The starting design is an 86-residue minibinder that lays its second and third helices across a mostly helical patch of the putative cytochrome c oxidase copper chaperone from Trypanosoma.

Target: MSSDEVAATGKGKKPACKICCACPAERQARDECTLLKGVEACQKEIGAFYKCLLHEGFSEEEVERLRGSVRSF

Starting binder: NRIYRKVMKMLMKIEREVKAGKLSKKDLEEAMINVRKEVRRMVDEELGHILSDEEREAFIQKTLRMARMFYLPFKKEVEKIEALRN

Backbone model:
């Protein structure tokens, strides 16, 4: 049953914490880049943060809602 | 609100240091990174029981956007001082 490791090894089903605390390193990188360089210069860091959230198990819908709430930044 | 006032105090302190010529560009960047750190700490401590996780993140990002508006003229002033050094 090696294919069952999604429940044992993957972090893709249910995140362990709320979206506010997930992916701290990627969140820090996004915040620092956007603060110092502006959002347009930081699309790579912003994308890496959202990609990390999907890896942690947040749904695409949850990630899109967060994007909308902070997009005007 | 109290978080906003604390952030403004930090930014005004940075402004005084910039105008006094005390900060390199790297020093200014580090000061702004510290503002970010303090904003997240204060929001988590003071609003963590009131706001949803998404509302807290939106508040933090709005506050950092405001801080960036102060950073831009600070950066220009530091650059001007460095240019005068020739």
């Amino acid at each position: 049953m090696s294919s069952d490791e999604v429940a044992a090894t993957g972090k893709g089903k249910k995140p362990a914490c709320k979206i506010c605390c997930a992916c701290p390193a990627e969140r820090q990188a996004r915040d620092e880049c956007t603060l110092l360089k502006g959002v347009e210069a930081c699309q790579k860091e912003i994308g890496a943060f959202y990609k990390c959230l999907l890896h942690e198990g947040f749904s695409e819908e949850e990630v899109e809602r967060l994007r909308g709430s902070v997009r005007s930044f | 609100n109290r978080i906003y006032r604390k952030v403004m105090k930090m930014l005004m302190k940075i402004e005084r240091e910039v105008k006094a010529g005390k900060l390199s560009k790297k020093d200014l960047e580090e000061a702004m990174i510290n503002v970010r750190k303090e904003v997240r700490r204060m929001v988590d401590e003071e609003l963590g029981h009131i706001l949803s996780d998404e509302e807290r993140e939106a508040f933090i990002q709005k506050t950092l956007r405001m801080a960036r508006m102060f950073y831009l003229p600070f950066k220009k002033e530091v650059e001007k001082i460095e240019a005068l050094r020739n």

Target Asp31 lies at the centre, between a basic pair, Arg27 and Arg30, and a hydrophobic pair, Leu35 and Leu36. Every structure and change in binding here is computed, not measured. Each round makes substitutions in the template, the best binder so far.

Problem: Binder Asp53 touches target Lys18 and Cys20. Binder Glu57 forms salt bridges with target Arg27 and Arg30 but sits near the like-charged Asp31. What do D53L and E57A do?

Solution: Predicted binding is reduced. Leu53 keeps only target Cys20, and Ala57 grazes Cys20 and Phe73. Losing the salt bridges probably outweighs any relief from repulsion.

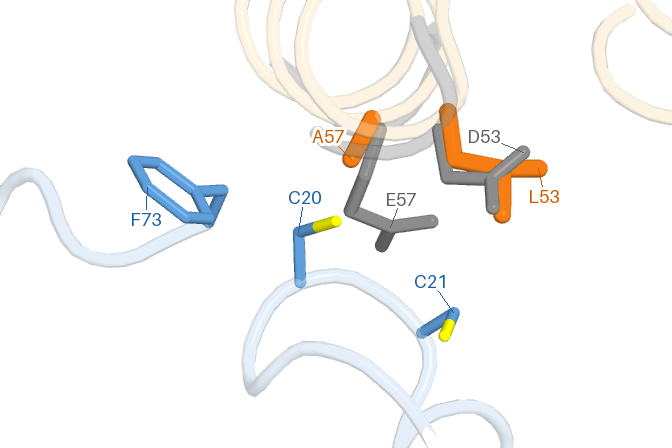
E57A and D53L near target Cys20, Cys21 and Phe73 (blue), with old side chains (gray) overlaid on the new pose and new ones in orange. Each close-up shows one of several predicted models, with close polar atoms joined by dashes; some don't hold up in repeat predictions, and the text doesn't count them.

Problem: In the binder's third helix, Leu64 rests against target Asp31 and Arg65 brushes Phe73. How do L64I and R65T fare?

Solution: The calculation disfavors them. Ile64 adds target Leu35, while Thr65 has no lasting contact. Both are beta-branched, which may strain the helix.

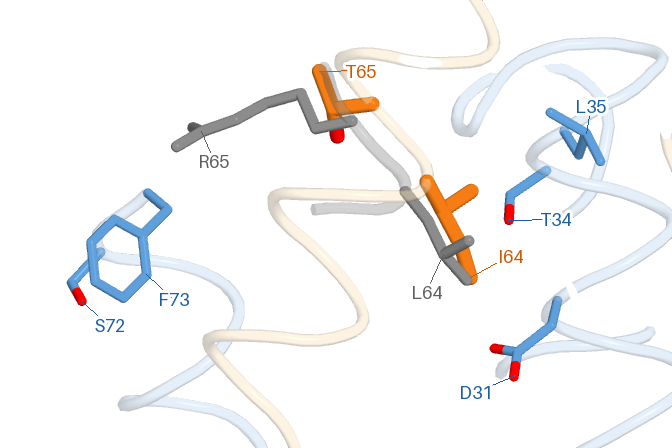
L64I and R65T with target Asp31, Leu35 and Phe73.

Problem: What if L64M alters the same contact with target Asp31, while Y71V removes a ring lying against target Leu36?

Solution: The pair is predicted to be severely damaging. No reliable pose emerges, so the new contacts are unknown. Valine may be too short to cover Leu36.

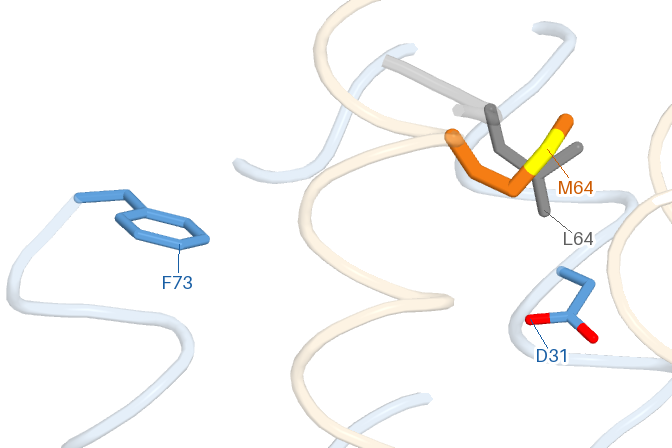
L64M with target Asp31 and Phe73.

Problem: E57D shortens the acid that bridges target Arg27 and Arg30. R68H replaces an arginine hydrogen-bonded to the backbone of target Leu35 and Leu36. What follows?

Solution: Predicted binding is improved, and both enter the template. Asp57 keeps the salt bridges without crowding target Asp31, plausibly easing repulsion. His68 retains the bond to Leu35 and still lies against target Lys37 and Gly38. Either substitution could be responsible.

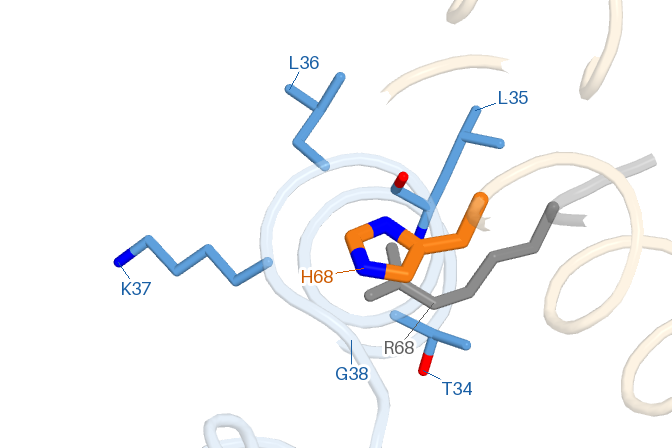
R68H beside target Thr34 through Gly38.

Problem: Binder Glu38 has no stable partner on the target, and binder Phe59 only skims target Phe73. Do E38A and F59Y matter?

Solution: They are expected to hurt. The binder adopts a different pose in which neither new residue holds a contact. Local contacts do not explain the shift.

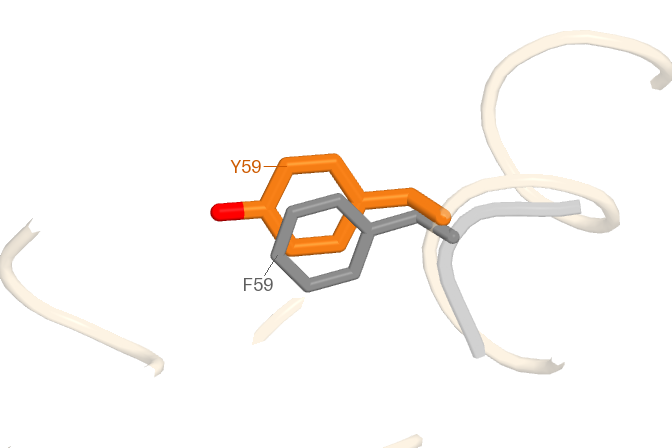
F59Y, with the old binder overlaid on the new pose and no target residue near enough to draw.

Problem: Binder Arg36, in the second helix, touches target Gln28 and forms a salt bridge with Asp31. Binder Ala58 nestles against target Val70 and Phe73. What comes of R36V and A58K?

Solution: By the model, this variant is less likely to bind. Val36 meets target Leu35 instead, and Lys58 meets Ser69. Binder Arg40 now pairs with Asp31, apparently too little to offset the lost bridge and snug fit.

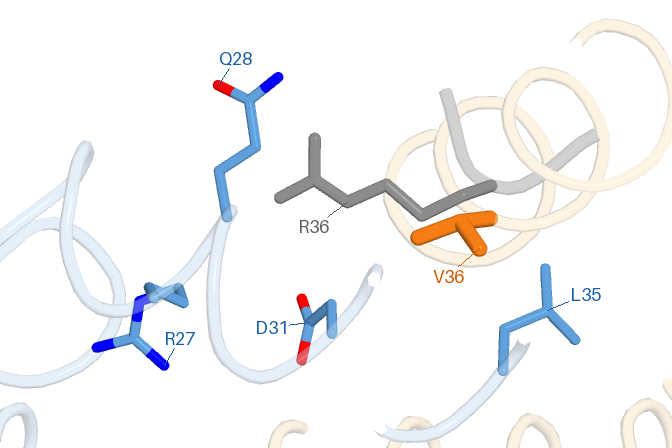
R36V with target Arg27, Gln28, Asp31 and Leu35.

Problem: Binder Asp44, in the second helix, makes no lasting contact. What happens when D44H accompanies F59Y, at the edge of target Phe73?

Solution: The combination is predicted to be advantageous and becomes the template. Tyr59 settles against Phe73, while His44 has no steady partner. Aromatic packing may contribute, but F59Y was also in a disfavored pair, so its companion seems to matter.

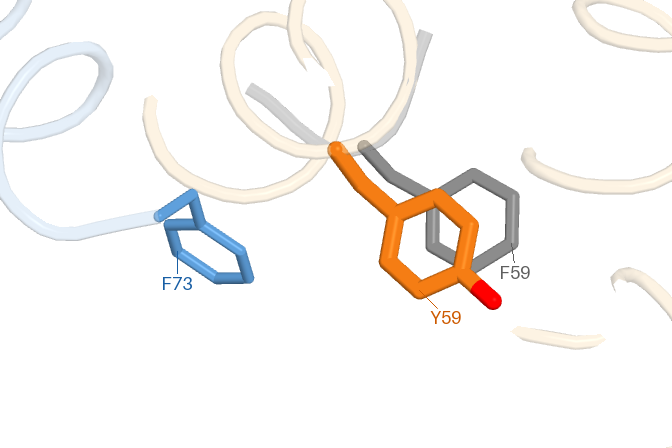
F59Y with target Phe73.

Problem: Binder Arg56 grazes target Cys20, and binder Thr63 has no regular contact. How does the template respond to R56V and T63L?

Solution: The calculation favors them, and both are carried forward. Val56 sits against Cys20, as binder His44 now does, and binder Asp53 and Glu54 reach target Lys18 and Ile19, respectively. A compact hydrophobic side chain may let this target loop approach. Leu63 stays off the interface but may steady the helix.

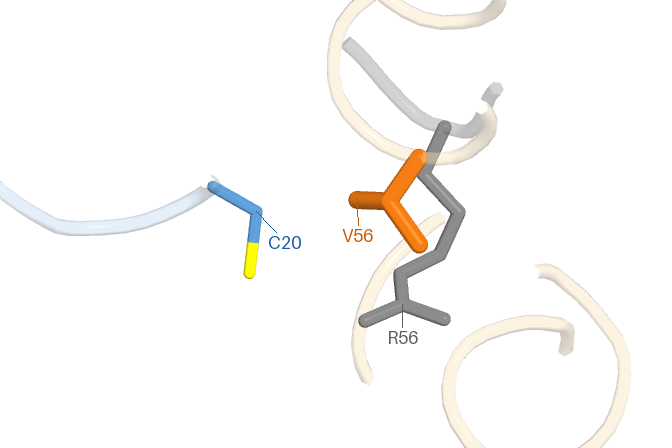
R56V with target Cys20.

Problem: R36H replaces the salt-bridge partner of target Asp31, and A58L enlarges a side chain tucked among target Ser69, Val70 and Phe73. What is the effect?

Solution: Predicted binding is sharply reduced. His36 hydrogen-bonds to Asp31 without the charge pairing, and Leu58 trades its neighbours for target Gly68. Like lysine earlier, leucine is probably too bulky here.

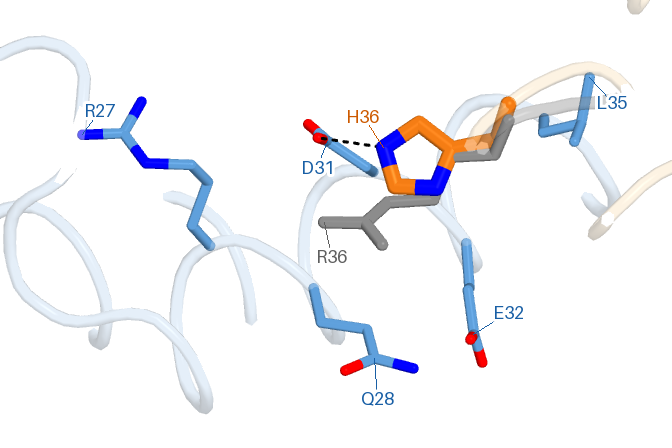
R36H with target Gln28, Asp31 and Glu32.

Problem: Suppose R36Y replaces that same arginine at target Asp31, while H68R restores the original residue at the backbone of target Leu35. Which way does the prediction move?

Solution: The pair is disfavored. Tyr36 hydrogen-bonds to Asp31, and Arg68 bonds to the backbone of target Leu35, Leu36 and Lys37. The added bonds seem not to repay the missing salt bridge.

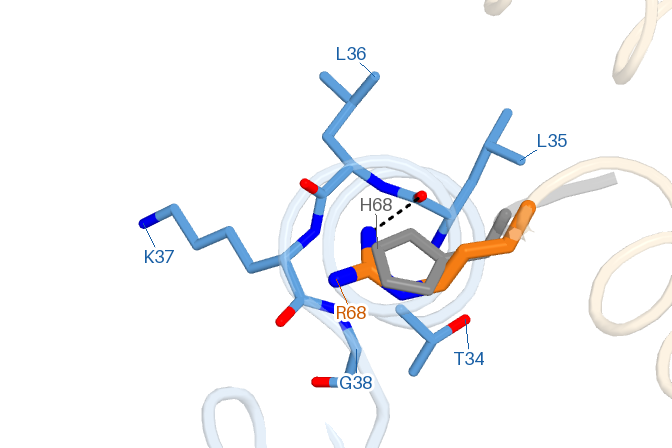
H68R beside target Thr34 through Gly38.

Problem: Binder Glu29 leans on target Leu36, and binder Asp53 on target Lys18 and Cys20. What about E29K with D53Y?

Solution: These are predicted to be damaging. Lys29 keeps its contact, and Tyr53 reaches target Ile19, Cys20 and Leu66 and hydrogen-bonds to Arg27. However, binder His44, Glu54 and Val56 lose their hold on the target loop, suggesting that the ring displaces them.

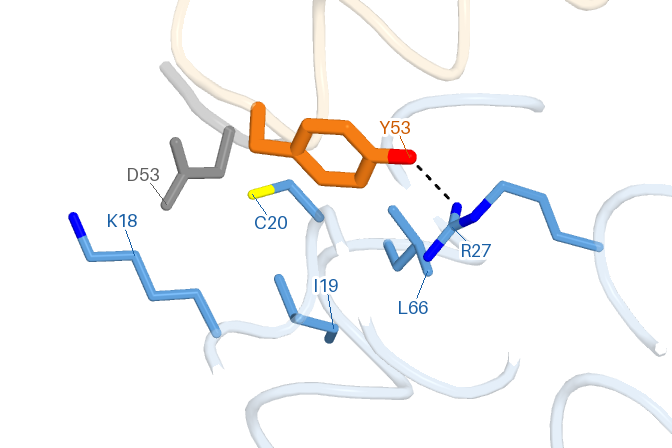
D53Y with target Lys18, Ile19, Cys20, Arg27 and Leu66.

Problem: D53E lengthens the acid at target Lys18 and Cys20, and M32L replaces a methionine resting on target Leu35. How are they received?

Solution: They are expected to hurt. Glu53 adds a hydrogen bond to the backbone of target Ile19, but binder Glu54 loses touch with that residue. Leu32 only skims Leu35 and Leu36, perhaps lacking methionine's reach.

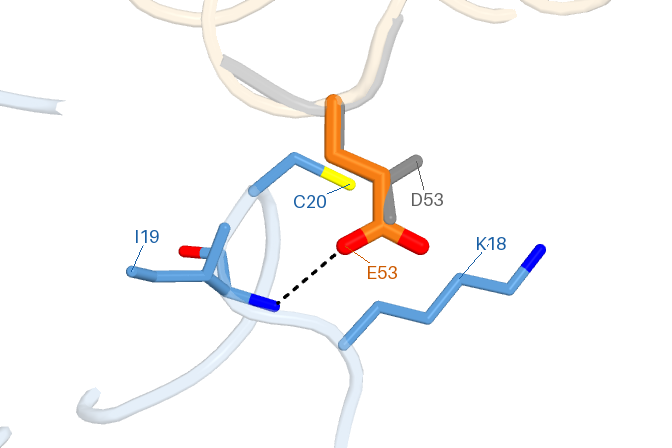
D53E with target Lys18, Ile19 and Cys20.

Problem: Binder Gln61 hydrogen-bonds to target Asp31 and touches Arg30 and Val70. Binder Lys62 lies along target Phe73. What do Q61Y and K62V bring?

Solution: The model finds binding far less likely and cannot place the binder with confidence. A rigid ring may not fit glutamine's central polar site, though valine could also weaken the helix.

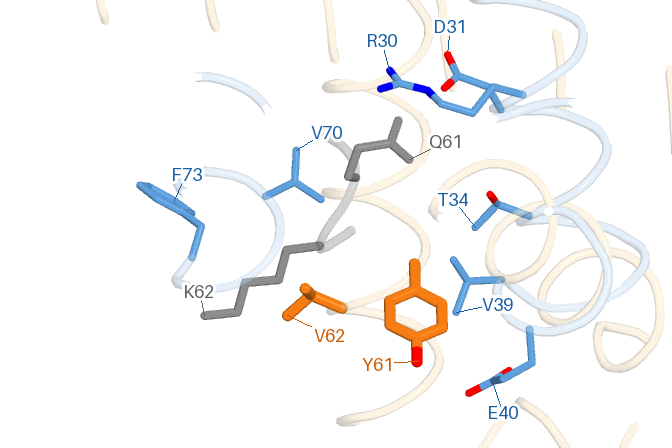
Q61Y and K62V overlaid on the earlier pose, with target Arg30, Asp31, Val70 and Phe73.

Problem: R36Y again replaces the arginine at target Asp31, now with H44D, which removes a histidine touching target Cys20. How does this round go?

Solution: It is strongly disfavored by the calculation. Tyr36 hydrogen-bonds to Asp31, but Asp44 has no stable contact, and binder Asp53 and Glu54 release target Lys18 and Ile19. A looser grip on the loop probably compounds the loss of arginine.

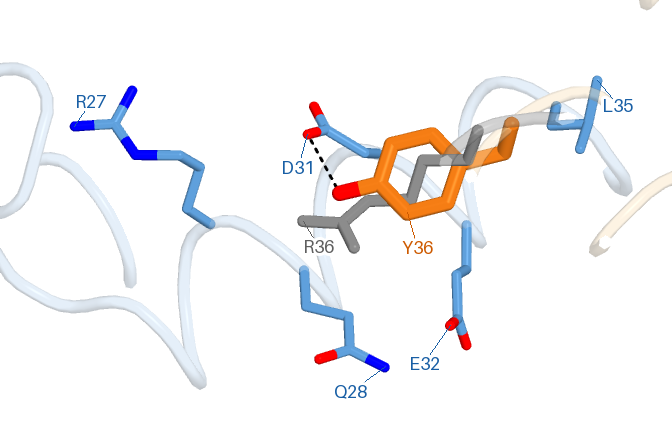
R36Y with target Gln28, Asp31 and Glu32.

Problem: Binder Tyr59 and Tyr71 cover target Phe73 and Leu36, respectively. What happens with Y59M and Y71M?

Solution: Predicted binding is reduced. Met59 still meets Phe73, but Met71 loses its contact, although binder Lys75 gains a bond to the Leu36 backbone. Together with the Y71V round, this suggests that a ring suits position 71.

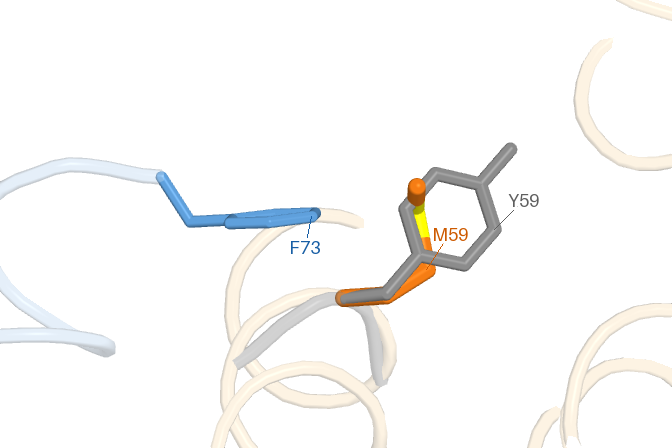
Y59M with target Phe73.

Problem: K62L removes a charge beside target Phe73, and L64V shortens the side chain against target Asp31. What results?

Solution: The pair is predicted to be tolerated, with binding about unchanged, and the template stays. Leu62 keeps Phe73, Val64 moves to target Thr34 and Leu35, and binder Gln61 loses its hydrogen bond to Asp31. The gains and losses may cancel.

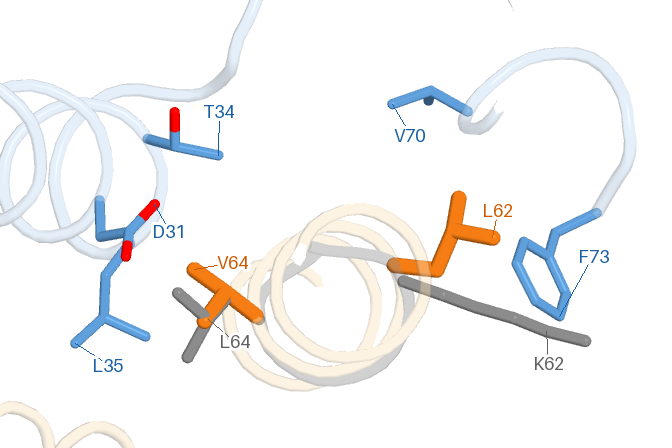
L64V and K62L with target Asp31, Thr34, Leu35 and Phe73.

The best design carries D44H, R56V, E57D, F59Y, T63L and R68H. Its predicted binding is greatly improved over the start, and its interface is modelled with confidence.

Final binder: NRIYRKVMKMLMKIEREVKAGKLSKKDLEEAMINVRKEVRRMVHEELGHILSDEEVDAYIQKLLRMAHMFYLPFKKEVEKIEALRN

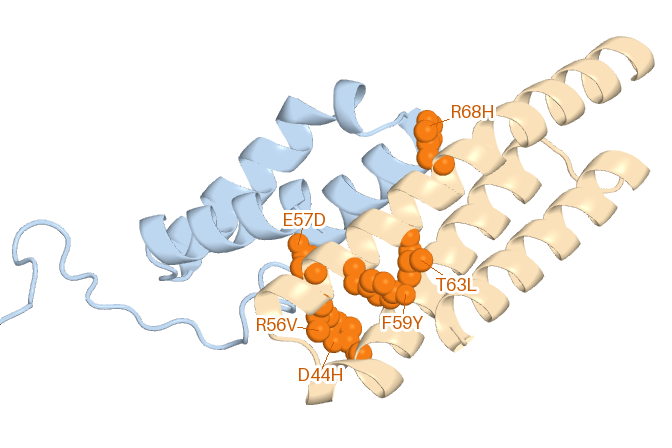
The final complex, with the target pale blue, the binder pale orange and the substituted side chains as orange spheres.

Because the substitutions came in pairs, preferences at single positions are inferences. At the centre, the predictions favor matched polar groups: binder Arg36 and Gln61 facing target Asp31, and a short acid, Asp57, facing target Arg27 and Arg30. Around target Leu35 and Leu36, they favor the binder's long Met32, aromatic Tyr71 and backbone-bonding His68. At the target's Cys20 loop they favor binder His44, Asp53 and a compact Val56, and at target Phe73, a small Ala58 beside Tyr59. Binder positions 62 and 64 accept some hydrophobic alternatives. The calculations disfavor designs that give up the central salt bridges, put bulky side chains at binder positions 53, 58 or 61, or remove the ring at 71.